# Antibody variants against a Fusarium cyanovirin-N domain-containing protein

The target, a cyanovirin-N domain-containing protein from Fusarium: MRFAITLLPFILPALATDHKACDCQINNGKGWKYDWQLTFNVCVDNYQQTAEYDNGAGRCIANPHVRLDGDRFYDNCKELAQKGWYPVVNGAIDTTQPKIYARQGGSGCYN

The starting antibody Fv, numbered sequentially along its heavy (H:) and light (L:) chains: VH: QITLKESGPTLVKPTQTLTLTCTFSGFSLPSSNVMVSWIRQPPGKALEWLASISGSDWKYYNPSLKSRLTVTKDTSKNQVVLTMTNMDPVDTATYYCARLYYYYFDYWGQGTLVTVSS VL: DIQMTQSPSSLSTSVGDRVTITCRASQDISDDLAWYQQKPGKAPKLLIYDATSLQSGVASRFSGSGSGTDFTFTISSLQPEDVATYFCQQTLGPSYTFGQGTKLEIK

This is the structural model for those sequences.
Amino acid sequence: MRFAITLLPFILPALATDHKACDCQINNGKGWKYDWQLTFNVCVDNYQQTAEYDNGAGRCIANPHVRLDGDRFYDNCKELAQKGWYPVVNGAIDTTQPKIYARQGGSGCYN
Amino acid sequence: QITLKESGPTLVKPTQTLTLTCTFSGFSLPSSNVMVSWIRQPPGKALEWLASISGSDWKYYNPSLKSRLTVTKDTSKNQVVLTMTNMDPVDTATYYCARLYYYYFDYWGQGTLVTVSS
Amino acid sequence: DIQMTQSPSSLSTSVGDRVTITCRASQDISDDLAWYQQKPGKAPKLLIYDATSLQSGVASRFSGSGSGTDFTFTISSLQPEDVATYFCQQTLGPSYTFGQGTKLEIK
């Protein structure tokens, strides 16, 4: 019998240099551009109970009690861009679809 | 028009559990950027934030009180419920519910005074 | 937790006077600060958010300034209806904390 180990999210103290919102960007050799599906995947997979993808802004927006560490968000975008992410269909990550890859991943963060 | 109103007992004995209900109207809880929070104020003292809950059922608690607090919601009734265990006379305060709009409390209920005594 | 310290704790002054209340945070909170007015027996009312932005429907005699750790709340010309206790609040989180309040009275 296999049991799932659930890791509870750890909320770190907020810093004044942390951000209210972040997004992911990709670079396939022609410059950096925003990618909404990478942003959605990173937000849902890594920021449970701390942030939510906002369709209007196209960003991962921290809830009022938290802020986002820009370096950590950058690393999450970079890692997932290289490993591959899934398309978003009907407001949810669709793992039945082929993965999408980018040469480089990165981020922008905002206040 | 946005309104919030607290309801529940006004007198509680030491060691008992306090249950307060916030009934709100004029807004909903569709995202993590709009929450309902509980804040208390002992007579003549500073406000103390207790807990927040979002429409996505994300919950935040004052760390010094977290073991005694539970916040839940019933979105079909526009209600948020606070439970605080093991009440003590030092917990005597006016308890408010308020709307946390992004980063500040823009609408408050009238508050309800809860007295904890034998 | 981020501690918020207000000064003075009470103030008595005349109608028409300029009122200044200060708030200090125990760490840098950028502009994540709100000011509230609370009249006796009533809930707080939001006056200023993001340190300097006036909430809709709030009189222009109220203003806020500062960034980082030191913040100032000003009433440019005190009116009789401004008798209240004033609180600052840090909005950086994750645990929200309030100043102890400044009780403002008319002499």
């Amino acid at each position: 019998m296999r049991f799932a180990i659930t890791l509870l999210p750890f909320i770190l103290p907020a810093l004044a240099t942390d951000h209210k919102a972040c997004d992911c960007q990709i670079n396939n050799g022609k410059g950096w551009k925003y990618d909404w599906q990478l942003t959605f995947n990173v937000c849902v997979d890594n920021y449970q109970q701390t942030a939510e993808y906002d369709n209007g802004a196209g960003r991962c927006i921290a809830n009022p009690h938290v802020r986002l560490d820009g370096d950590r968000f950058y690393d999450n975008c970079k890692e997932l861009a290289q490993k591959g992410w899934y398309p978003v269909v009907n407001g949810a990550i669709d793992t039945t679809q082929p993965k999408i890859y980018a040469r480089q991943g990165g981020s922008g963060c905002y206040n | 028009q946005i309104t919030l109103k607290e309801s529940g007992p006004t007198l509680v004995k030491p060691t008992q559990t306090l249950t307060l209900t916030c009934t709100f109207s004029g807004f909903s809880l569709p995202s993590s950027n709009v929450m309902v929070s509980w804040i208390r104020q002992p007579p003549g003292k500073a406000l103390e934030w207790l807990a927040s809950i979002s429409g996505s059922d994300w919950k935040y608690y004052n760390p010094s009180l977290k073991s005694r607090l539970t916040v839940t919601k019933d979105t079909s009734k526009n209600q948020v419920v606070l439970t605080m265990t093991n009440m003590d006379p030092v917990d005597t305060a006016t308890y408010y519910c308020a709307r946390l709009y992004y980063y500040y409390f823009d609408y408050w209920g009238q508050g309800t005074l809860v007295t904890v005594s034998s | 937790d981020i501690q918020m310290t207000q000064s003075p704790s009470s103030l008595s002054t005349s109608v028409g006077d300029r009122v200044t209340i200060t708030c200090r945070a125990s760490q840098d909170i950028s502009d994540d600060l709100a000011w509230y007015q609370q009249k006796p027996g009533k809930a707080p009312k939001l006056l200023i958010y993001d340190a300097t932005s006036l909430q809709s429907g709030v009189a222009s005699r109220f203003s806020g300034s500062g960034s980082g750790t030191d913040f100032t709340f000003t009433i440019s010309s005190l009116q009789p209806e401004d008798v209240a206790t004033y609180f600052c609040q840090q909005t950086l989180g994750p645990s929200y904390t309030f100043g102890q309040g400044t009780k403002l009275e008319i002499k």

Every statement about binding here came from a prediction of the interface, so structures and outcomes alike were computed rather than measured.

## 1. L:Thr91→Gln / L:Tyr96→Gln

In the starting design, the backbone of L:Thr91 hydrogen-bonded to target Arg67, while L:Tyr96 lay against target His65 and bonded to the backbone of Pro64. With glutamine at both positions, the design ranked far worse. It had no reliable pose, and although losing the ring beside His65 was a plausible cause, either mutation could have been responsible.

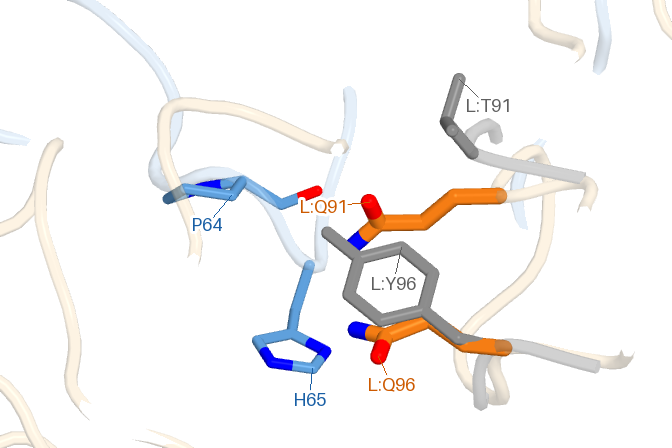
L:Thr91→Gln / L:Tyr96→Gln laid onto the earlier pose, with old side chains gray, new ones orange, and target Pro64 and His65 blue. Only one of the repeated predictions is pictured each time, with dashes for its possible hydrogen bonds; the description keeps to bonds found in a majority of the models.

## 2. L:Leu92→Trp

L:Leu92, in CDR-L3, rested on a nonpolar target loop made of Ala14, Leu15 and Ala16. Predicted binding was weaker with tryptophan, and the new contacts were uncertain. Both residues are hydrophobic, so the indole's size or shape may have been the problem.

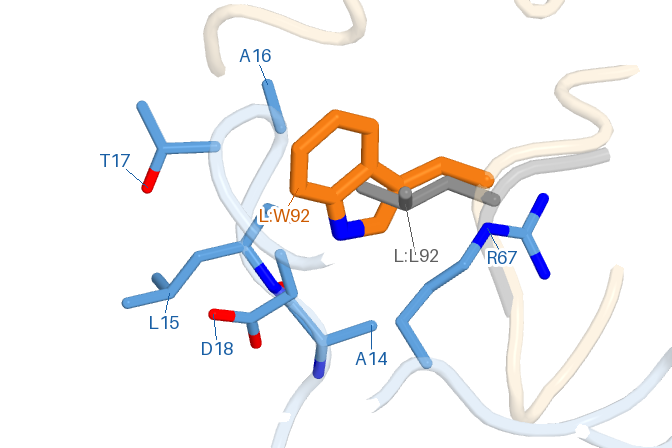
L:Leu92→Trp overlaid on the earlier pose, near target Ala14 through Asp18 and Arg67.

## 3. H:Trp58→Asn / H:Tyr103→Thr

H:Trp58 in CDR-H2 covered target Gln49 through Glu52 and Asn63, and H:Tyr103 in CDR-H3 touched target Lys20, Pro64 and Arg67. This design was a much poorer predicted binder and could not be placed confidently. Trading two aromatic side chains for small polar ones probably removed too much packing surface.

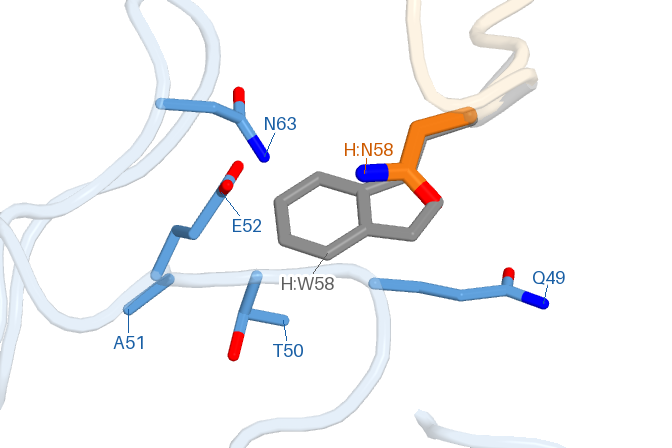
H:Trp58→Asn on the earlier pose, with target Gln49 through Glu52 and Asn63.

## 4. H:Ser52→Gln / H:Tyr103→Gln

H:Ser52, in CDR-H2, sat against target His65 and hydrogen-bonded to it, while H:Tyr103 met target Lys20, Pro64 and Arg67. The pair ranked far below the start, with no dependable pose. Glutamine might have been too long for the serine's space, a poor substitute for the tyrosine's flat ring, or both.

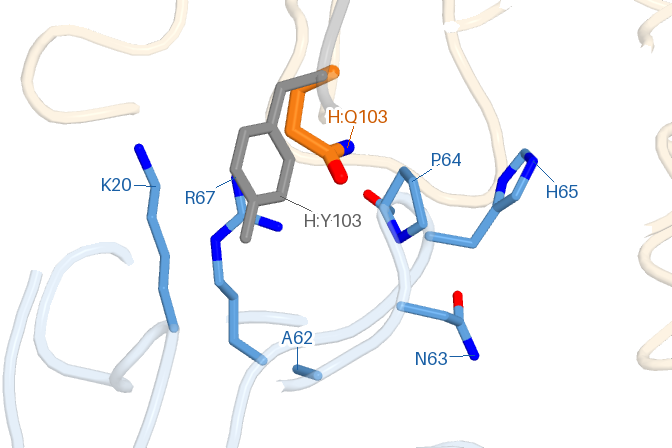
H:Tyr103→Gln superposed on the earlier pose, near target Lys20, Pro64 and Arg67.

## 5. H:Tyr60→Gln / L:Thr91→Asp

H:Tyr60 in CDR-H2 contacted target Ile11, Asn63, His65 and Val66, with hydrogen bonds to Asn63 and the Gln49 backbone. L:Thr91 held target Arg67 through its own backbone. Predicted binding became much weaker, and the arrangement was left unresolved. Losing the tyrosine's broad coverage seemed a likely cost, though the added charge may also have mattered.

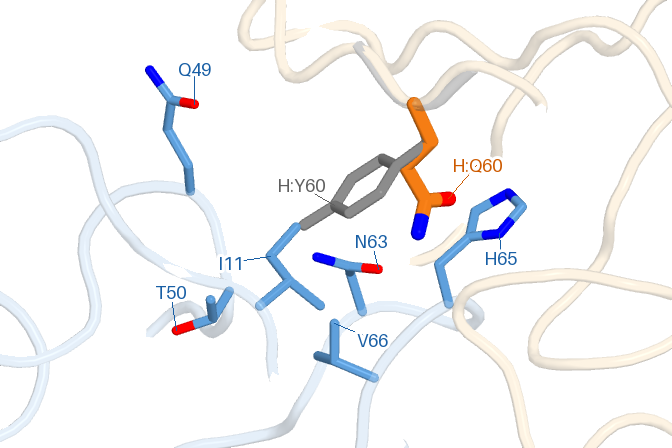
H:Tyr60→Gln on the earlier pose, among target Ile11, Gln49, Asn63, His65 and Val66.

## 6. L:Asp28→Leu / L:Thr91→Tyr

L:Asp28 in CDR-L1 touched target Ala16, and L:Thr91 made its backbone bond to target Arg67. The design ranked lower than the start. No trustworthy pose emerged, and since a backbone bond can survive a side-chain swap, the old contacts offered no clear explanation.

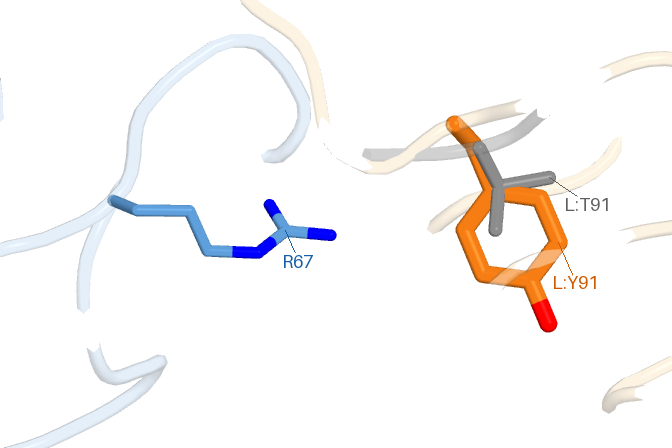
L:Thr91→Tyr beside target Arg67.

## 7. H:Asn33→Ser / L:Tyr96→Lys

H:Asn33 in CDR-H1 only grazed target Ile61 through Pro64, whereas L:Tyr96 engaged target Pro64 and His65 directly. Together the mutations were predicted to be very harmful, and the binding geometry was uncertain. Lysine may have brought unwelcome positive charge near target Arg67 while giving up the ring, but the serine's share was unknown.

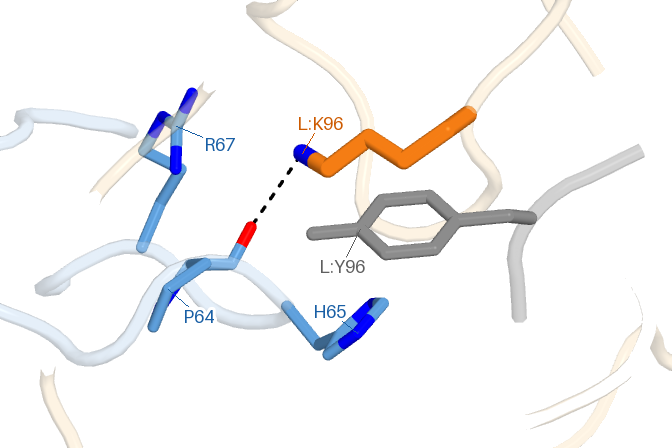
L:Tyr96→Lys with target Pro64, His65 and Arg67.

## 8. H:Ser32→Asn / H:Asn33→His

In CDR-H1, H:Ser32 hydrogen-bonded to target Glu52 through both backbone and side chain, while H:Asn33 hardly reached target Ile61 through Pro64. This design ranked better and became the current lead.

H:Asn32 kept the backbone bond and leaned on Glu52. H:His33 packed against target Glu52, Ile61 and Asn63 and hydrogen-bonded to the Ile61 backbone. Nearby, H:Tyr102 gained contact with Ile61 and H:Tyr103 bonded to the target's Ala62 backbone, while H:Trp58 lost target Ala51 and Glu52, and H:Tyr60 lost target Val66. Histidine's flat, hydrogen-bonding ring plausibly suited these target strands, although this design did not separate the two mutations.

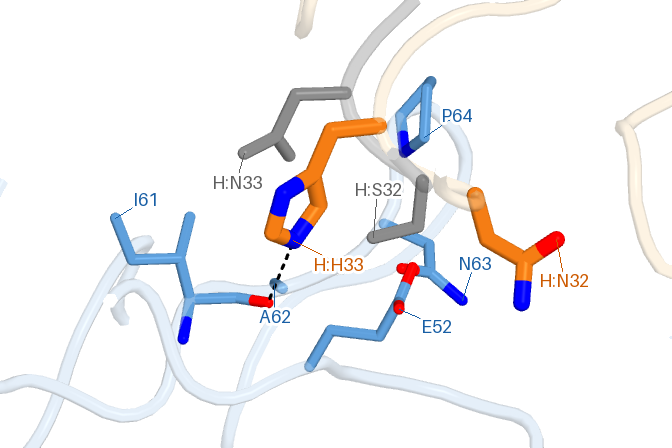
H:Ser32→Asn / H:Asn33→His with target Glu52 and Ile61 through Pro64.

## 9. H:Trp58→Gln / H:Tyr102→Phe

In the current lead, H:Trp58 rested on target Gln49, and H:Tyr102 in CDR-H3 touched target Ile61 and hydrogen-bonded to Asp54. The pair was predicted to be helpful, and both mutations were carried forward.

H:Gln58 hydrogen-bonded to target Asn63 and the Gln49 backbone, while H:Phe102 stayed on Ile61 without the Asp54 bond. H:Tyr60 regained target Val66, and L:Asp31 formed a salt bridge with target Lys20. An amide may have matched the polar patch around Gln49 better than an indole did, but the credit belonged to the pair.

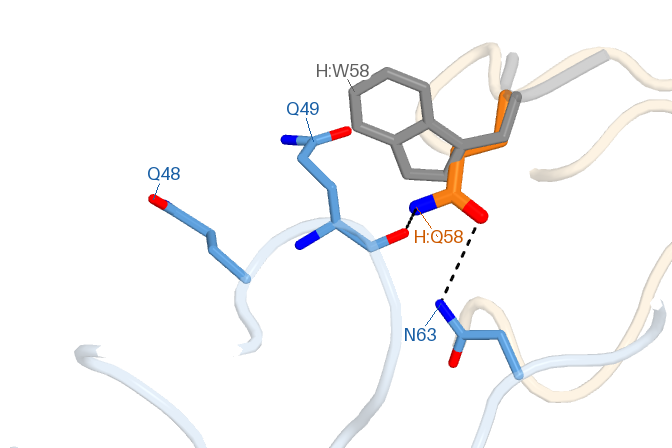
H:Trp58→Gln with target Gln48, Gln49 and Asn63.

## 10. L:Pro94→Met / L:Tyr96→Arg

Both CDR-L3 residues held target His65: L:Pro94 through a backbone hydrogen bond, and L:Tyr96 through packing and a bond to the histidine's backbone. The design ranked far worse than the current lead and gave no credible pose. Removing proline may have loosened the loop, and arginine may have fitted poorly in the tyrosine's place.

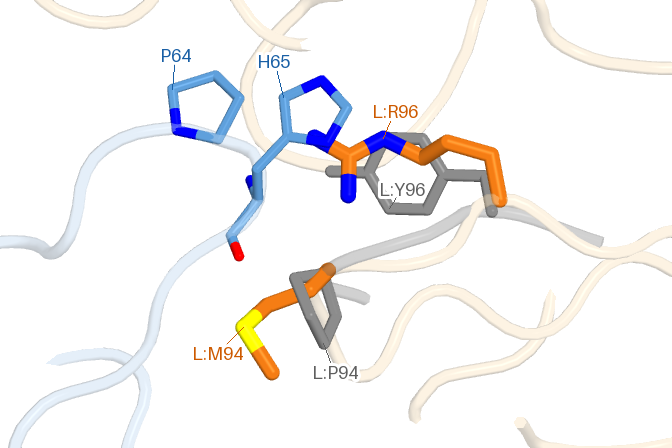
L:Pro94→Met / L:Tyr96→Arg laid onto the earlier pose, beside target Pro64 and His65.

## 11. H:Tyr103→Phe

H:Tyr103 lay against target Lys20, Ala62, Pro64 and Arg67 and hydrogen-bonded to the Ala62 backbone. Removing its hydroxyl was predicted to be harmless: the design ranked about the same, and the current lead kept tyrosine.

Phenylalanine lost the bond but retained the packing and added target Ile61. L:Tyr96 shifted its bond from the target's His65 backbone to that of Pro64, while H:His33 lost target Asn63 and H:Tyr60 lost Val66. The ring apparently mattered more than the hydroxyl.

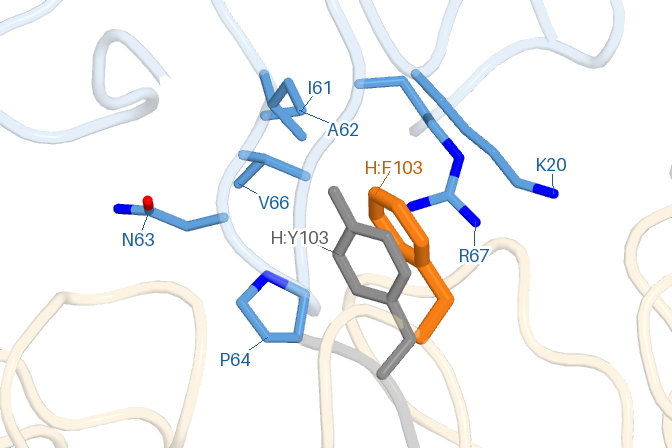
H:Tyr103→Phe among target Lys20, Ile61, Ala62, Pro64 and Arg67.

## 12. H:Ser31→Lys / L:Asp32→Gln

H:Ser31 in CDR-H1 merely brushed target Glu52, while L:Asp32 in CDR-L1 formed salt bridges with target Lys20 and Arg67. Predicted binding was far weaker, and new contacts could not be assigned. Neutral glutamine cannot form those bridges, which suggested a cause without excluding an effect from the new lysine.

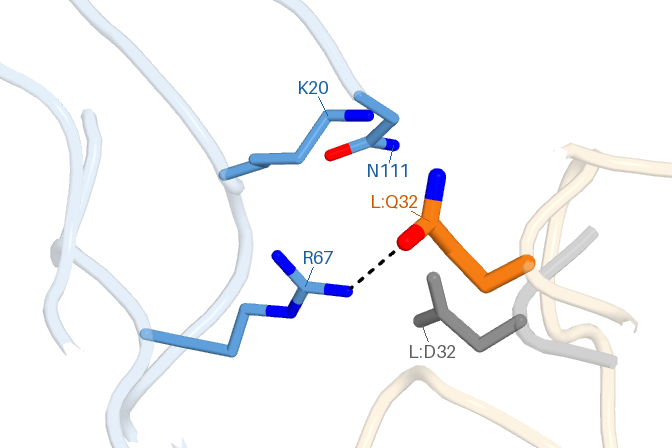
L:Asp32→Gln with target Lys20, Arg67 and Asn111.

## 13. H:His33→Ser

H:His33 spanned target Glu52, Ile61 and Asn63 and bonded to the Ile61 backbone. Serine alone made the design a much poorer predicted binder. It only skimmed target Glu52 and Pro64, and the bridge from L:Asp31 to target Lys20 disappeared. This single mutation isolated the histidine's value to the current lead, probably because its ring reached a surface that serine could not.

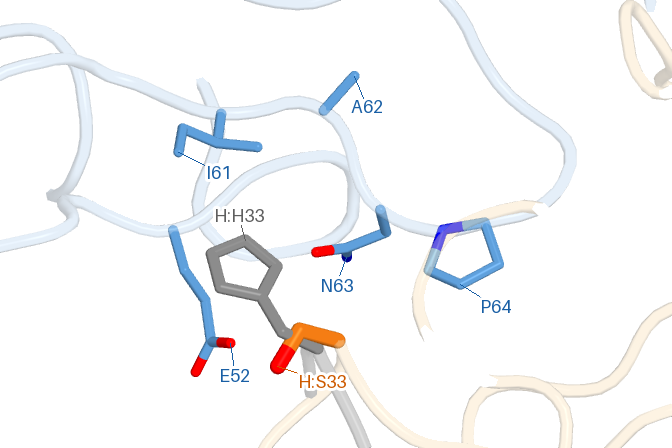
H:His33→Ser with target Glu52 and Ile61 through Pro64.

## 14. H:Ser52→Ile / L:Tyr96→Glu

H:Ser52 and L:Tyr96 each touched and hydrogen-bonded to target His65. Changing both ranked far lower, with no well-defined pose. Isoleucine has no hydroxyl and glutamate no ring, so the pocket around His65 may have lost support from both chains.

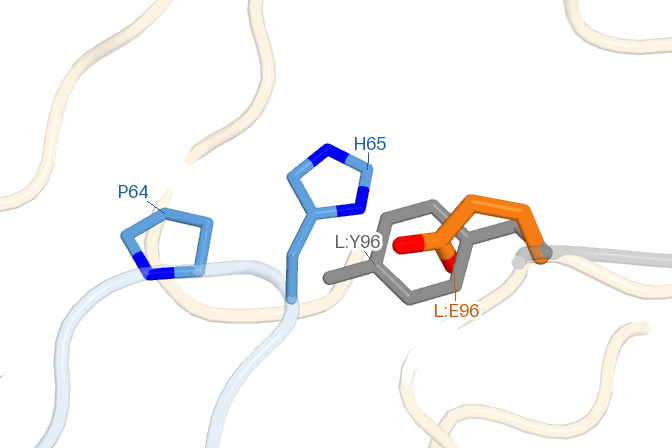
L:Tyr96→Glu overlaid on the earlier pose, with target Pro64 and His65.

## 15. H:Ser52→Thr / L:Tyr96→Ser

Here the same two partners of target His65 changed size while each kept a hydroxyl. The combination was predicted to be severely harmful, and its placement was unreliable. Hydroxyls alone apparently did not suffice: serine lacks tyrosine's reach, and threonine's extra methyl may have crowded the site.

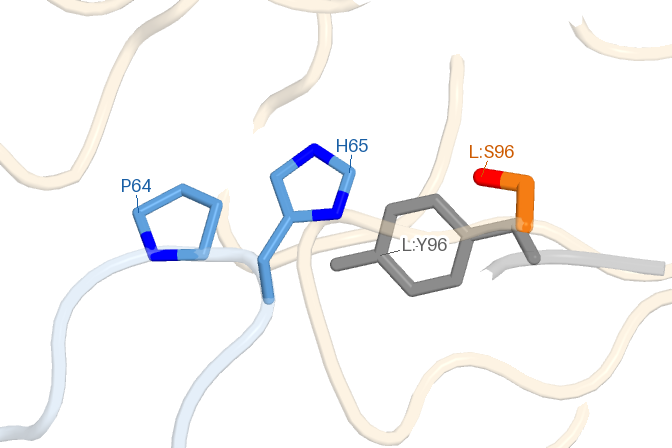
L:Tyr96→Ser on the earlier pose, next to target Pro64 and His65.

## 16. H:Pro30→Ser

H:Pro30 in CDR-H1 had no consistent contact with the target. The serine design ranked higher and became the current lead. H:Ser30 made only glancing contact with target Glu52, and H:Gln58 lost its bond to target Asn63, so the contacts did not explain the gain. Releasing proline's backbone constraint may have let the loop settle more comfortably.

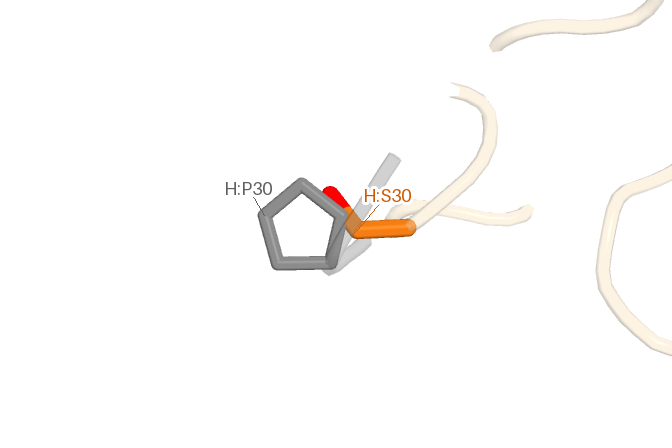
H:Pro30→Ser, with no target residue close enough to be drawn.

## 17. H:Tyr60→Leu / L:Tyr96→Asn

H:Tyr60 lay against target His65 and Val66, and L:Tyr96 touched His65 and bonded to its backbone. Relative to the current lead, predicted binding was much weaker. No pose could be trusted, but removing two rings from around His65 plausibly left it poorly enclosed.

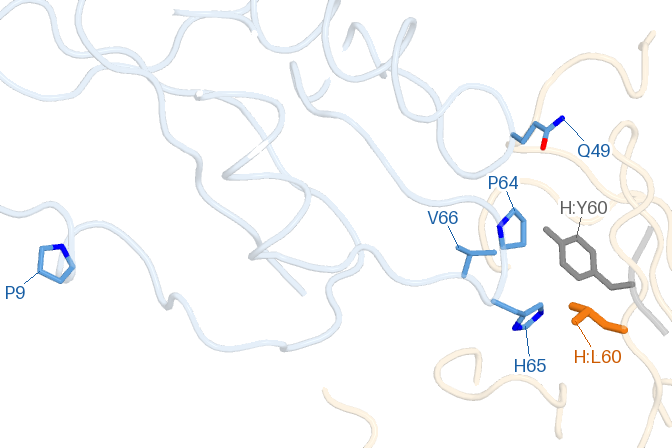
H:Tyr60→Leu with target Pro9, Gln49, Pro64, His65 and Val66.

## What this target wants from a binder

Design 16 was the best overall, carrying H:Pro30→Ser / H:Ser32→Asn / H:Asn33→His / H:Trp58→Gln / H:Tyr102→Phe. It ranked far better than the start and had a confidently predicted interface.

Its sequence: VH: QITLKESGPTLVKPTQTLTLTCTFSGFSLSSNHVMVSWIRQPPGKALEWLASISGSDQKYYNPSLKSRLTVTKDTSKNQVVLTMTNMDPVDTATYYCARLYFYYFDYWGQGTLVTVSS VL: DIQMTQSPSSLSTSVGDRVTITCRASQDISDDLAWYQQKPGKAPKLLIYDATSLQSGVASRFSGSGSGTDFTFTISSLQPEDVATYFCQQTLGPSYTFGQGTKLEIK

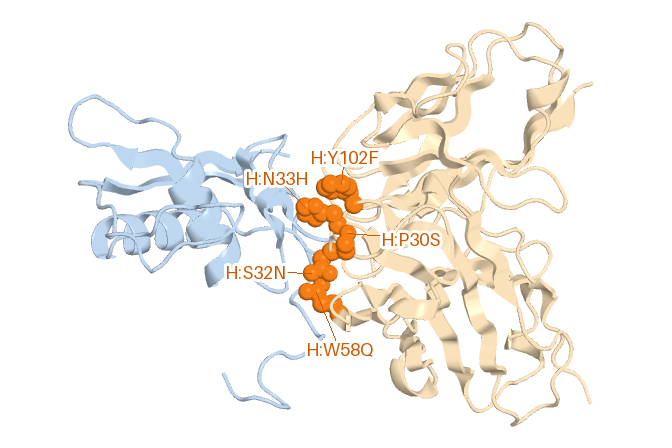
The final complex, with the target pale blue, the binder pale orange and side chains that differ from the start as orange spheres.

The predictions favored enclosing target Pro64 and His65. H:Met35, H:Trp49, H:Tyr60, H:Leu100 and L:Tyr96 supplied nonpolar and aromatic walls, while small H:Ser52 and the L:Pro94 backbone added hydrogen bonds. At H:103, tyrosine and phenylalanine served about equally.

Along the target strands bearing Glu52 and Ile61, the predictions strongly preferred histidine to serine at H:33, accompanied by hydrogen bonds from H:Ser31 and H:Asn32 and packing from H:Phe102. Serine outranked proline at H:30, and polar H:Gln58, introduced together with H:Phe102, met target Gln49.

The target's basic patch was matched by acidic side chains: L:Asp31, L:Asp32 and L:Asp50 bridged to target Lys20, and L:Asp32 also reached Arg67. Against target Ala14 through Ala16, leucine was favored over tryptophan at L:92.

The predictions disfavored every design that replaced L:Tyr96, H:Tyr60, L:Thr91 or L:Pro94, enlarged H:Ser52, neutralized L:Asp32 or removed the ring at H:103. Each of those mutations came with a second one, so their individual costs remained uncertain.